# Designing a minibinder for a Treponema adenylate cyclase

The target is a class 2 adenylate cyclase from Treponema, or possibly one domain of it: MNEIELKARVSDRKKLTDTLNSFACFKGSLVRDDRYFAKKNEDGTFSKKKIRIRTQTENDKKTFILTWKRKELQQDSNGTQIEVNDEHECILSDDDCLVTFLEDTGYSVALKKHKEVSLWTYEEASFELCTVPPLGDFLEIEILTDSDSPEKIAEIKEKLGLLLLKAGLSASDIEPRMYSQMLEEVKGL

The starting design is a 66-residue minibinder: REVELTVRVLDRDGHPGTVTLRARDDPDGLRVTSTVEPSDDADRPRIERARDLLLAIFIRPLRDAR

Structure prediction before any mutation:
Amino acid sequence: MNEIELKARVSDRKKLTDTLNSFACFKGSLVRDDRYFAKKNEDGTFSKKKIRIRTQTENDKKTFILTWKRKELQQDSNGTQIEVNDEHECILSDDDCLVTFLEDTGYSVALKKHKEVSLWTYEEASFELCTVPPLGDFLEIEILTDSDSPEKIAEIKEKLGLLLLKAGLSASDIEPRMYSQMLEEVKGL
Amino acid sequence: REVELTVRVLDRDGHPGTVTLRARDDPDGLRVTSTVEPSDDADRPRIERARDLLLAIFIRPLRDAR
């Protein structure tokens, strides 16, 4: 299952919400508070492999989600390197013991992200109106596919562009940077 | 000496289970054990998957400390 998505900046939140309500189905709202734990290298930078603990709040109910990538496996019968990246999640009832263990063993929070999300669906597409302090408001549009076909992926990308226009935004609103990149740039100031 | 981490996890239906991880620094190497206590035996495979994730996180800093 492949996730094809785009992200655009939102300057008029009310107008966007009214537009989405005119053609899409509202599904609810939630809050995601992410902490990315990493070890510090000797030069003071953080390791690239990060452990994420997500606190997701929906209707006053908190869910704790742990995410970690497993170690890569490298080998085939011909000696060619094969990389296998494996992501695993589990739901925790609470995060206290794990956070304490991580801090006691040299991990610290390399990045925090707060995201307030309102979700709509329309046909096969998901629309998330997101507030990500201090970055502002964004619209994320996503279509899932089980196809690896370049032709199907190109078709989906074109549809995402049309859906962006349907939501009242334009290609000039598209934000190609990841949230983590933008958040790190703001802290550097 | 012995390090212990106990974490309560949930399956997809919200049923809790407990994962306990222990490590002891023995002369022959680092000894690691785990205990999985699901609230319902049908949940054991899901709690064991959470144990495997937790093990990967648990072991790495302890091996680096040796």
């Amino acid at each position: 299952m492949n996730e094809i998505e785009l992200k655009a900046r939102v300057s008029d939140r009310k107008k966007l919400t009214d537009t989405l309500n005119s053609f899409a189905c509202f599904k609810g709202s939630l809050v995601r508070d992410d902490r990315y734990f990493a070890k510090k290298n000797e030069d003071g930078t953080f390791s690239k492999k990060k452990i994420r603990i997500r606190t997701q709040t929906e209707n006053d109910k908190k869910t704790f989600i742990l995410t970690w990538k497993r170690k890569e496996l490298q080998q085939d019968s011909n000696g060619t390197q094969i990389e296998v990246n494996d992501e695993h999640e589990c739901i925790l009832s609470d995060d206290d013991c794990l956070v304490t263990f991580l801090e006691d063993t040299g991990y610290s929070v390399a990045l925090k992200k707060h995201k307030e999300v309102s979700l709509w669906t329309y046909e096969e597409a998901s629309f998330e109106l997101c507030t990500v302090p201090p970055l502002g408001d964004f619209l994320e549009i996503e279509i899932l596919t089980d196809s690896d076909s370049p032709e199907k992926i190109a078709e989906i990308k074109e549809k995402l562009g049309l859906l962006l226009l349907k939501a009242g935004l334009s290609a000039s609103d598209i934000e190609p940077r990841m949230y983590s990149q933008m958040l790190e740039e703001v802290k550097g100031l | 000496r012995e390090v212990e981490l106990t974490v309560r996890v949930l399956d997809r239906d919200g049923h809790p289970g407990t994962v306990t991880l222990r490590a002891r620094d023995d002369p022959d190497g680092l000894r690691v054990t785990s205990t999985v206590e699901p609230s319902d035996d049908a949940d054991r495979p899901r709690i064991e998957r959470a144990r495997d994730l937790l093990l990967a996180i648990f072991i790495r800093p302890l091996r680096d400390a040796r």

The site is largely hydrophobic. Target strands supply Ile51, Leu66, Trp68 and Cys90, and a helical stretch adds Leu98, Phe101 and Thr105, with Lys39, Lys49 and Tyr107 in nearby loops. The binder lays its helix across this surface, while its first strand forms backbone hydrogen bonds with target Ile91 and Ser93.

Each variant is made from the best design so far, the incumbent, and compared with it. All structures and outcomes here are computed predictions, not measurements.

Variant 1. Judged against the incumbent, p.Leu10Ile + p.Val36Glu + p.Leu53Phe has a looser predicted hold. In the starting binder, Leu10 lies along target Ile91 to Ser93, Leu53 nestles among target Leu66, Trp68 and His88 to Cys90, and Val36 has no stable partner. The variant cannot be placed reliably on the target, so contacts do not reveal which replacement hurts.

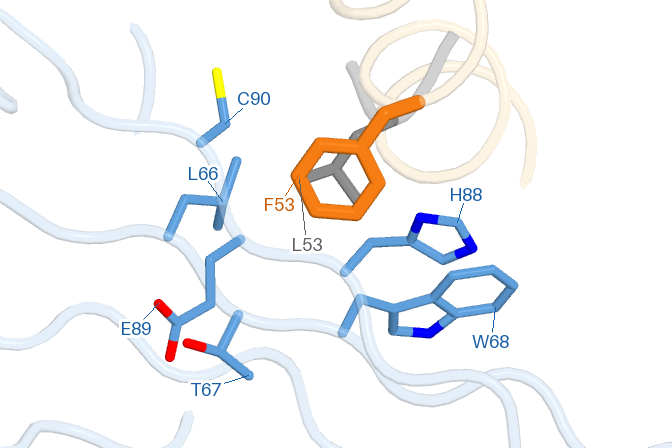
Binder p.Leu53Phe near target Leu66, Trp68 and His88, with the old side chain gray, the new one orange and target residues blue. Each close-up shows one of several predicted models, with close polar atoms joined by dashes; the description keeps to bonds found in a majority of the models.

Variant 2. Modelling p.Leu5Trp + p.Leu54Met + p.Ile57Leu suggests much poorer binding. Binder Leu5 normally rests against target Cys97, Leu98 and Phe101, and binder Ile57 against Ile51, Leu66 and Trp68, while Leu54 only grazes the site. No dependable arrangement emerges for the variant. Tryptophan may be too bulky beside the target helix, though its effect is not isolated.

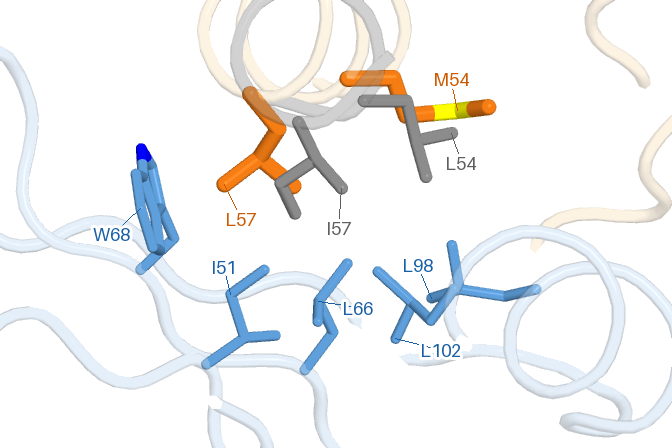
Binder p.Ile57Leu + p.Leu54Met, overlaid on the earlier design's pose, near target Ile51, Leu66, Trp68 and Leu98.

Variant 3. Carrying p.Pro61Asp + p.Asp64Asn, the binder is predicted to bind far worse. Its Pro61 sits against target Phe101, Thr105 and Tyr107, and its Asp64 forms a salt bridge with target Lys39. The variant's placement is uncertain, but putting a charge on a mostly nonpolar patch and taking one away from the lysine could both be costly.

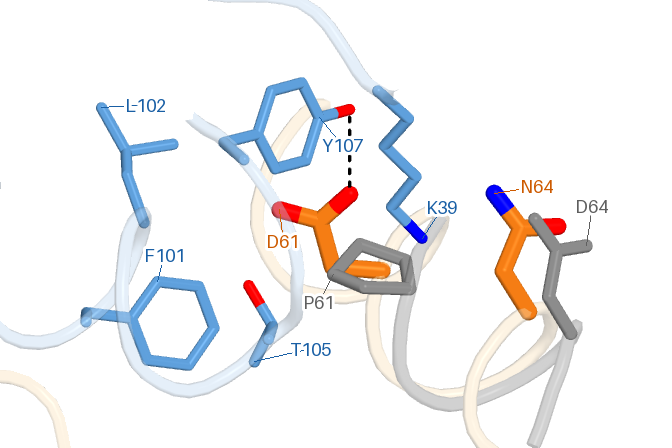
Binder p.Pro61Asp + p.Asp64Asn with target Lys39, Phe101, Thr105 and Tyr107.

Variant 4. The computed outcome for p.Arg8Ser + p.Leu10Thr + p.Ile57Phe is a binder likely much looser than the incumbent. Binder Arg8 and Leu10 provide the backbone bonds to target Ser93 and Ile91, and Arg8 also pairs with target Asp94. Serine cannot make that salt bridge, and phenylalanine may crowd the space Ile57 fills. Without a trustworthy model of the complex, both explanations are tentative.

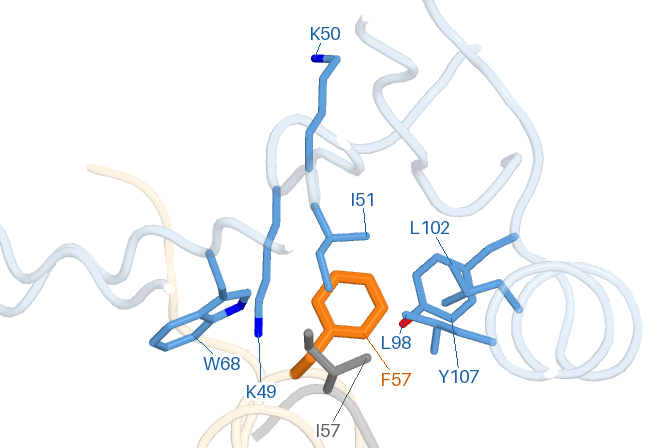
Binder p.Ile57Phe among target Ile51, Trp68, Leu98 and Leu102.

Variant 5. For p.Leu53His + p.Ala56Ile + p.Ile57Asp, the prediction is sharply reduced binding. Binder Leu53 and Ile57 cover target Leu66 and Trp68, with Ala56 just reaching the tryptophan. The variant finds no convincing position, plausibly because burying polar histidine and charged aspartate there means stripping away their water for little return.

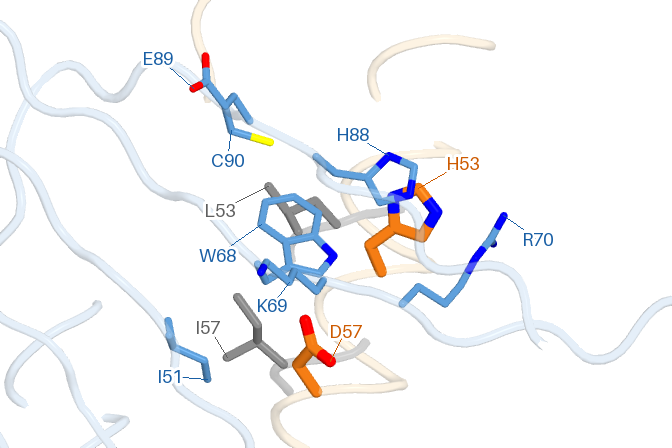
Binder p.Ile57Asp + p.Leu53His beside target Ile51, Trp68, His88 and Cys90.

Variant 6. Against the incumbent, p.Leu53Phe + p.Arg60Gln has a firmer predicted hold. Binder Phe53 keeps the leucine's partners and adds target Thr67. Binder Arg60 sat near the similarly charged target Lys49, whereas neutral Gln60 brushes Tyr107 and probably relieves that repulsion. Elsewhere, binder Val3 gains target Phe101, binder Ala50 loses Cys90, and binder Asp64 trades its Lys39 salt bridge for packing. Phe53 also appeared in the unsuccessful first variant, so it guarantees nothing. Both replacements carry forward.

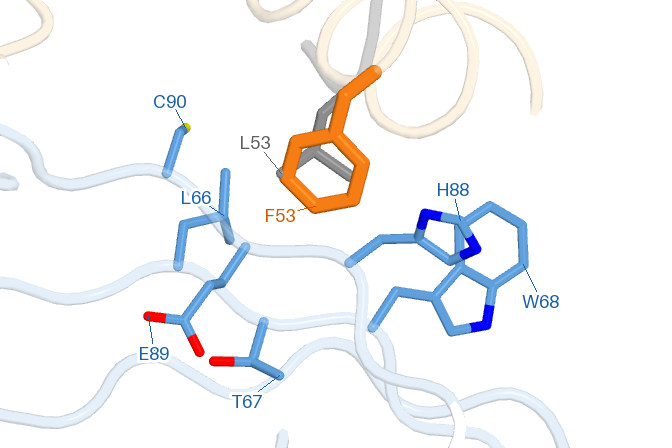
Binder p.Leu53Phe with target Leu66, Thr67, Trp68 and Cys90.

Variant 7. Modelling p.Leu5Ala + p.Leu10Phe + p.Phe53Ile points to much poorer binding. No reliable complex results, so the reasons are inferred. Binder Ala5 probably falls short of target Leu98 and Phe101, Phe10 adds bulk beside target Ile91, and Ile53, branched close to the backbone, may fit the Trp68 surface poorly.

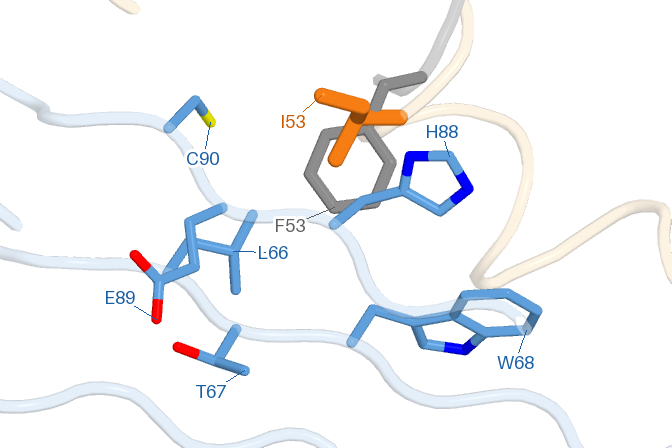
Binder p.Phe53Ile near target Leu66, Trp68 and His88.

Variant 8. With p.Arg24Ile + p.Pro61Ala, the binder is expected to bind better. Its position 24 makes no lasting contact before or after. Binder Ala61 keeps target Phe101 and Thr105 but gives up Tyr107. Binder Asp64 now meets that tyrosine and gains a backbone hydrogen bond with Lys39, while binder Ala65 reaches Thr105. Removing a proline may let the end of the helix settle, although Ile24 could contribute too. Both replacements are kept.

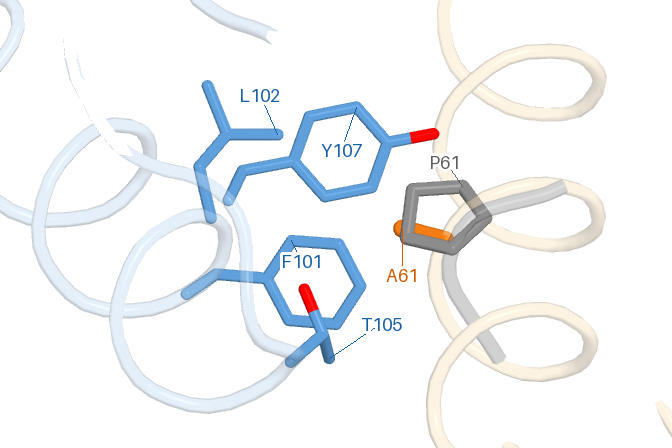
Binder p.Pro61Ala facing target Phe101, Thr105 and Tyr107.

Variant 9. The computed result for p.Arg8Val + p.Ala61Arg is a binder likely far looser than the incumbent. Binder Val8 retains the backbone bond to target Ser93. Binder Arg61 keeps Phe101, leaves Thr105 and extends to target Ile51, Leu102 and Tyr107. That longer reach probably buries a charge among hydrophobic groups, though losing Arg8 may also matter.

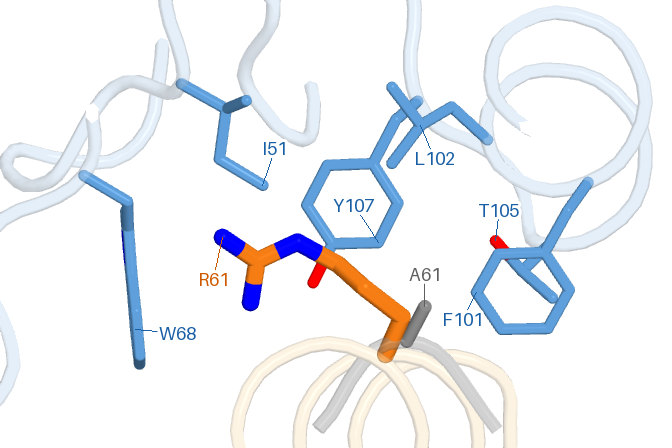
Binder p.Ala61Arg among target Ile51, Phe101, Leu102 and Tyr107.

Variant 10. For p.Pro38Met + p.Phe53Leu + p.Asp64Glu, the prediction is enhanced binding. Binder position 38 stays off the interface, Leu53 lets go of target Thr67, and Glu64 preserves the hydrogen bonds with target Lys39 and Tyr107. Elsewhere, binder Arg8 regains its salt bridge with Asp94, Ala50 returns to target Cys90, Leu54 shifts from target Cys90 to Leu66, and Val3 loses its packing against target Phe101. The smaller leucine may let the helix seat differently, but the credit cannot be divided. All three replacements join the incumbent.

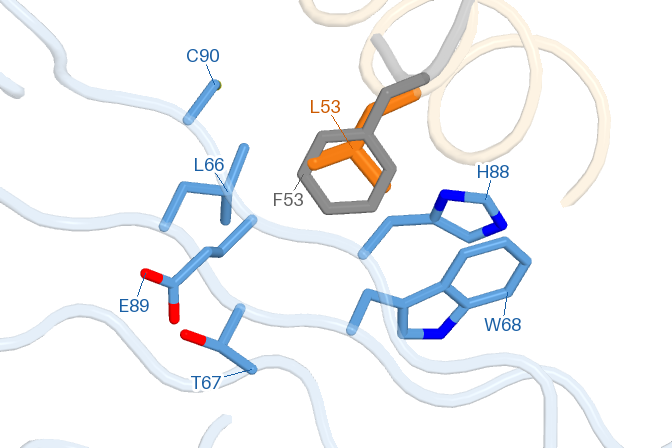
Binder p.Phe53Leu beside target Leu66, Thr67, Trp68 and Cys90.

Variant 11. Compared with the incumbent, p.Asp11Lys + p.Leu54Val has a looser modelled hold. Binder Leu54 leans on target Leu66 and Leu98, whereas valine only skims Leu66. Binder position 11 also loses its faint contact with Ile91. Valine's shorter reach and weaker preference for helices could explain the decline.

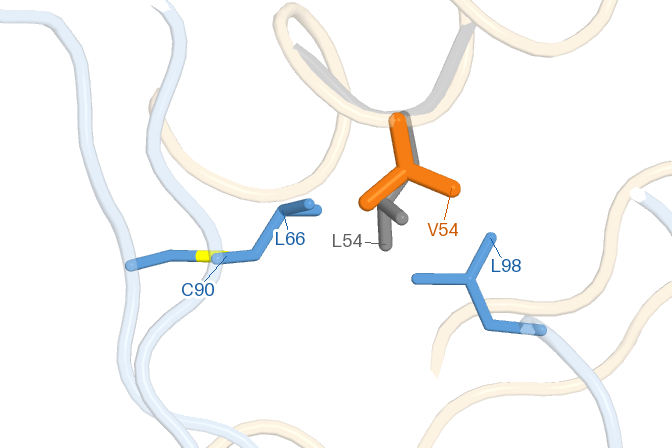
Binder p.Leu54Val with target Leu66, Cys90 and Leu98.

Variant 12. Modelling p.Val3Met + p.Ala50Gln + p.Phe58Trp suggests far poorer binding. In the incumbent, Ala50 tucks against target Cys90, and Phe58 meets target Phe101, which Val3 lightly touches. Every replacement adds size, so crowding is plausible, but the variant's position is too uncertain to show where.

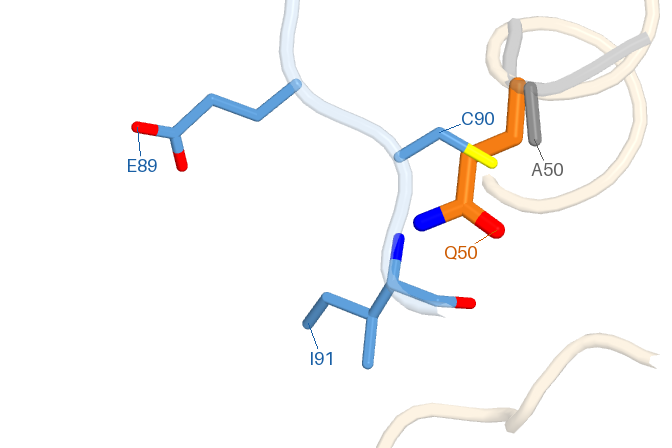
Binder p.Ala50Gln next to target Glu89, Cys90 and Ile91.

Variant 13. Carrying p.Leu10Ile + p.Ala61Thr, the binder is predicted to bind much like the incumbent. Its Ile10 keeps the backbone bond and packing with target Ile91 but loses Ser93. Its Thr61 stays on Phe101 and exchanges Thr105 for Tyr107, while its Glu64 loses the backbone bond with Lys39. These modest changes appear tolerated, but are not carried forward.

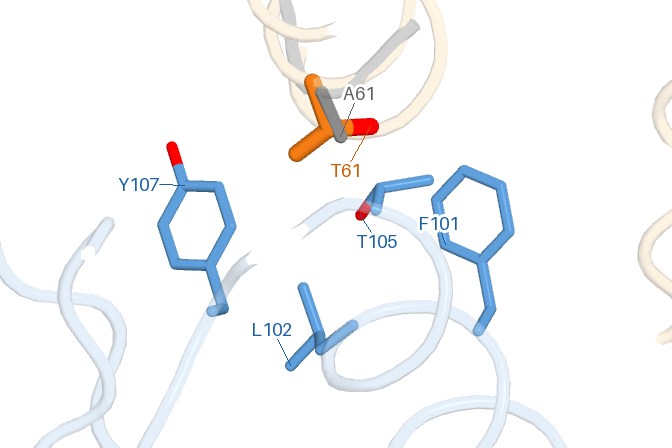
Binder p.Ala61Thr near target Phe101, Thr105 and Tyr107.

Variant 14. The computed outcome for p.Thr35Ser + p.Ala56Pro is a binder likely looser than the incumbent. Binder position 35 has no stable target contact, Pro56 touches target Trp68 as alanine did, and Glu64 even gains a salt bridge with target Lys39. The contacts do not explain the loss. Proline, which lacks a backbone amide hydrogen, may strain the helix.

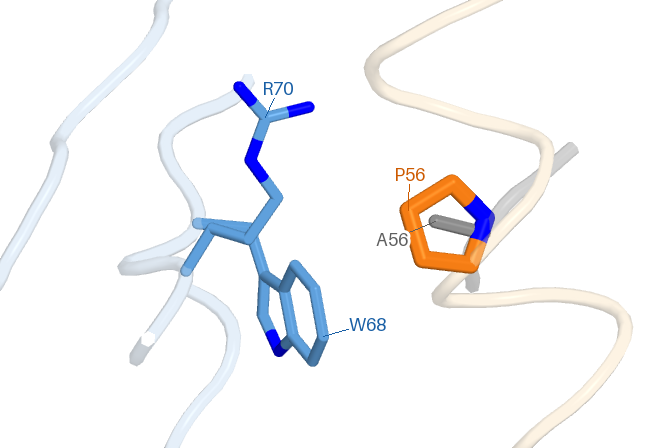
Binder p.Ala56Pro beside target Trp68 and Arg70.

Variant 15. For p.Leu10Ala + p.Pro27Asp, the prediction is essentially unchanged binding. Binder Ala10 loses the leucine's packing but keeps its backbone bond with target Ile91, and binder Val9 adds a backbone bond to Ser93. Position 27 lies in a binder loop outside the interface. The backbone at position 10 seems to matter more than its side chain. The incumbent stays.

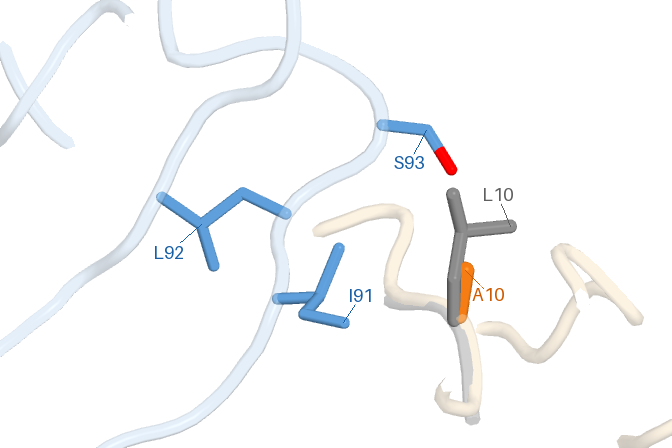
Binder p.Leu10Ala along target Ile91, Leu92 and Ser93.

Variant 16. Judged against the incumbent, p.Val3Thr + p.Ala65Met has a predicted hold neither clearly firmer nor looser. Binder position 3 still just reaches target Phe101, and Met65 rests on target Thr105 as alanine did. Binder Glu64 swaps its backbone bond with Lys39 for a salt bridge. Both replaced positions look permissive, and the incumbent is retained.

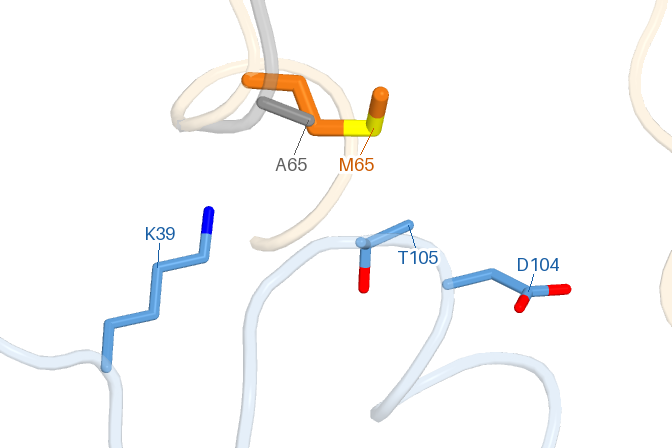
Binder p.Ala65Met with target Lys39, Asp104 and Thr105.

The best design overall is variant 10, predicted to bind far better than the start: REVELTVRVLDRDGHPGTVTLRAIDDPDGLRVTSTVEMSDDADRPRIERARDLLLAIFIQALREAR

It carries p.Arg24Ile + p.Pro38Met + p.Arg60Gln + p.Pro61Ala + p.Asp64Glu, with position 53 back at its original leucine, and its interface is modelled with confidence.

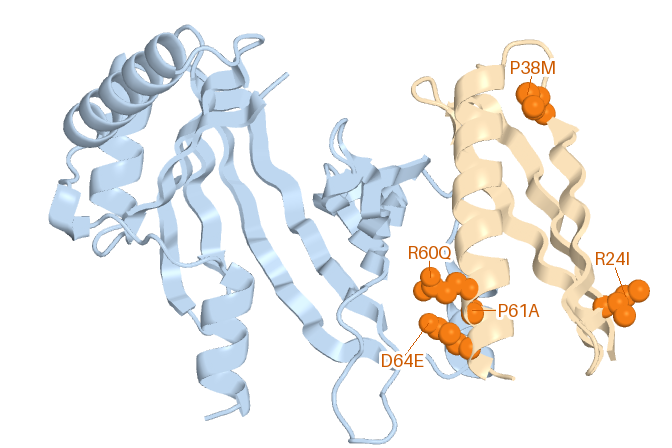
The final complex, with the target pale blue, the binder pale orange and side chains that differ from the start as orange spheres.

The predictions favor a binder with a hydrophobic helix face. Binder Leu53 and Ile57 cover target Leu66 and Trp68, binder Leu54 spans Leu66 and Leu98, and binder Phe58 and Leu62 join Leu5 from the first strand around Phe101. Position 53 also accommodates phenylalanine. The best design keeps small alanines at 50, 56 and 61, with threonine apparently tolerated at 61.

Around that core, the models favor backbone bonds from binder positions 8 and 10 to target Ser93 and Ile91. Arginine at 8 can also pair with target Asp94, while 10 accepts leucine, isoleucine or alanine in the best design's setting. Neutral glutamine at binder position 60 avoids a like charge near target Lys49, and an acidic residue at 64 engages target Lys39 and Tyr107.

Because the replacements come in groups, the things to avoid are inferences. In the binder, the predictions argue against charge at 57 or 61, proline at 56 or 61, a much larger or smaller side chain at 5, a shorter one at 54, and extra bulk at 50, 57 or 58.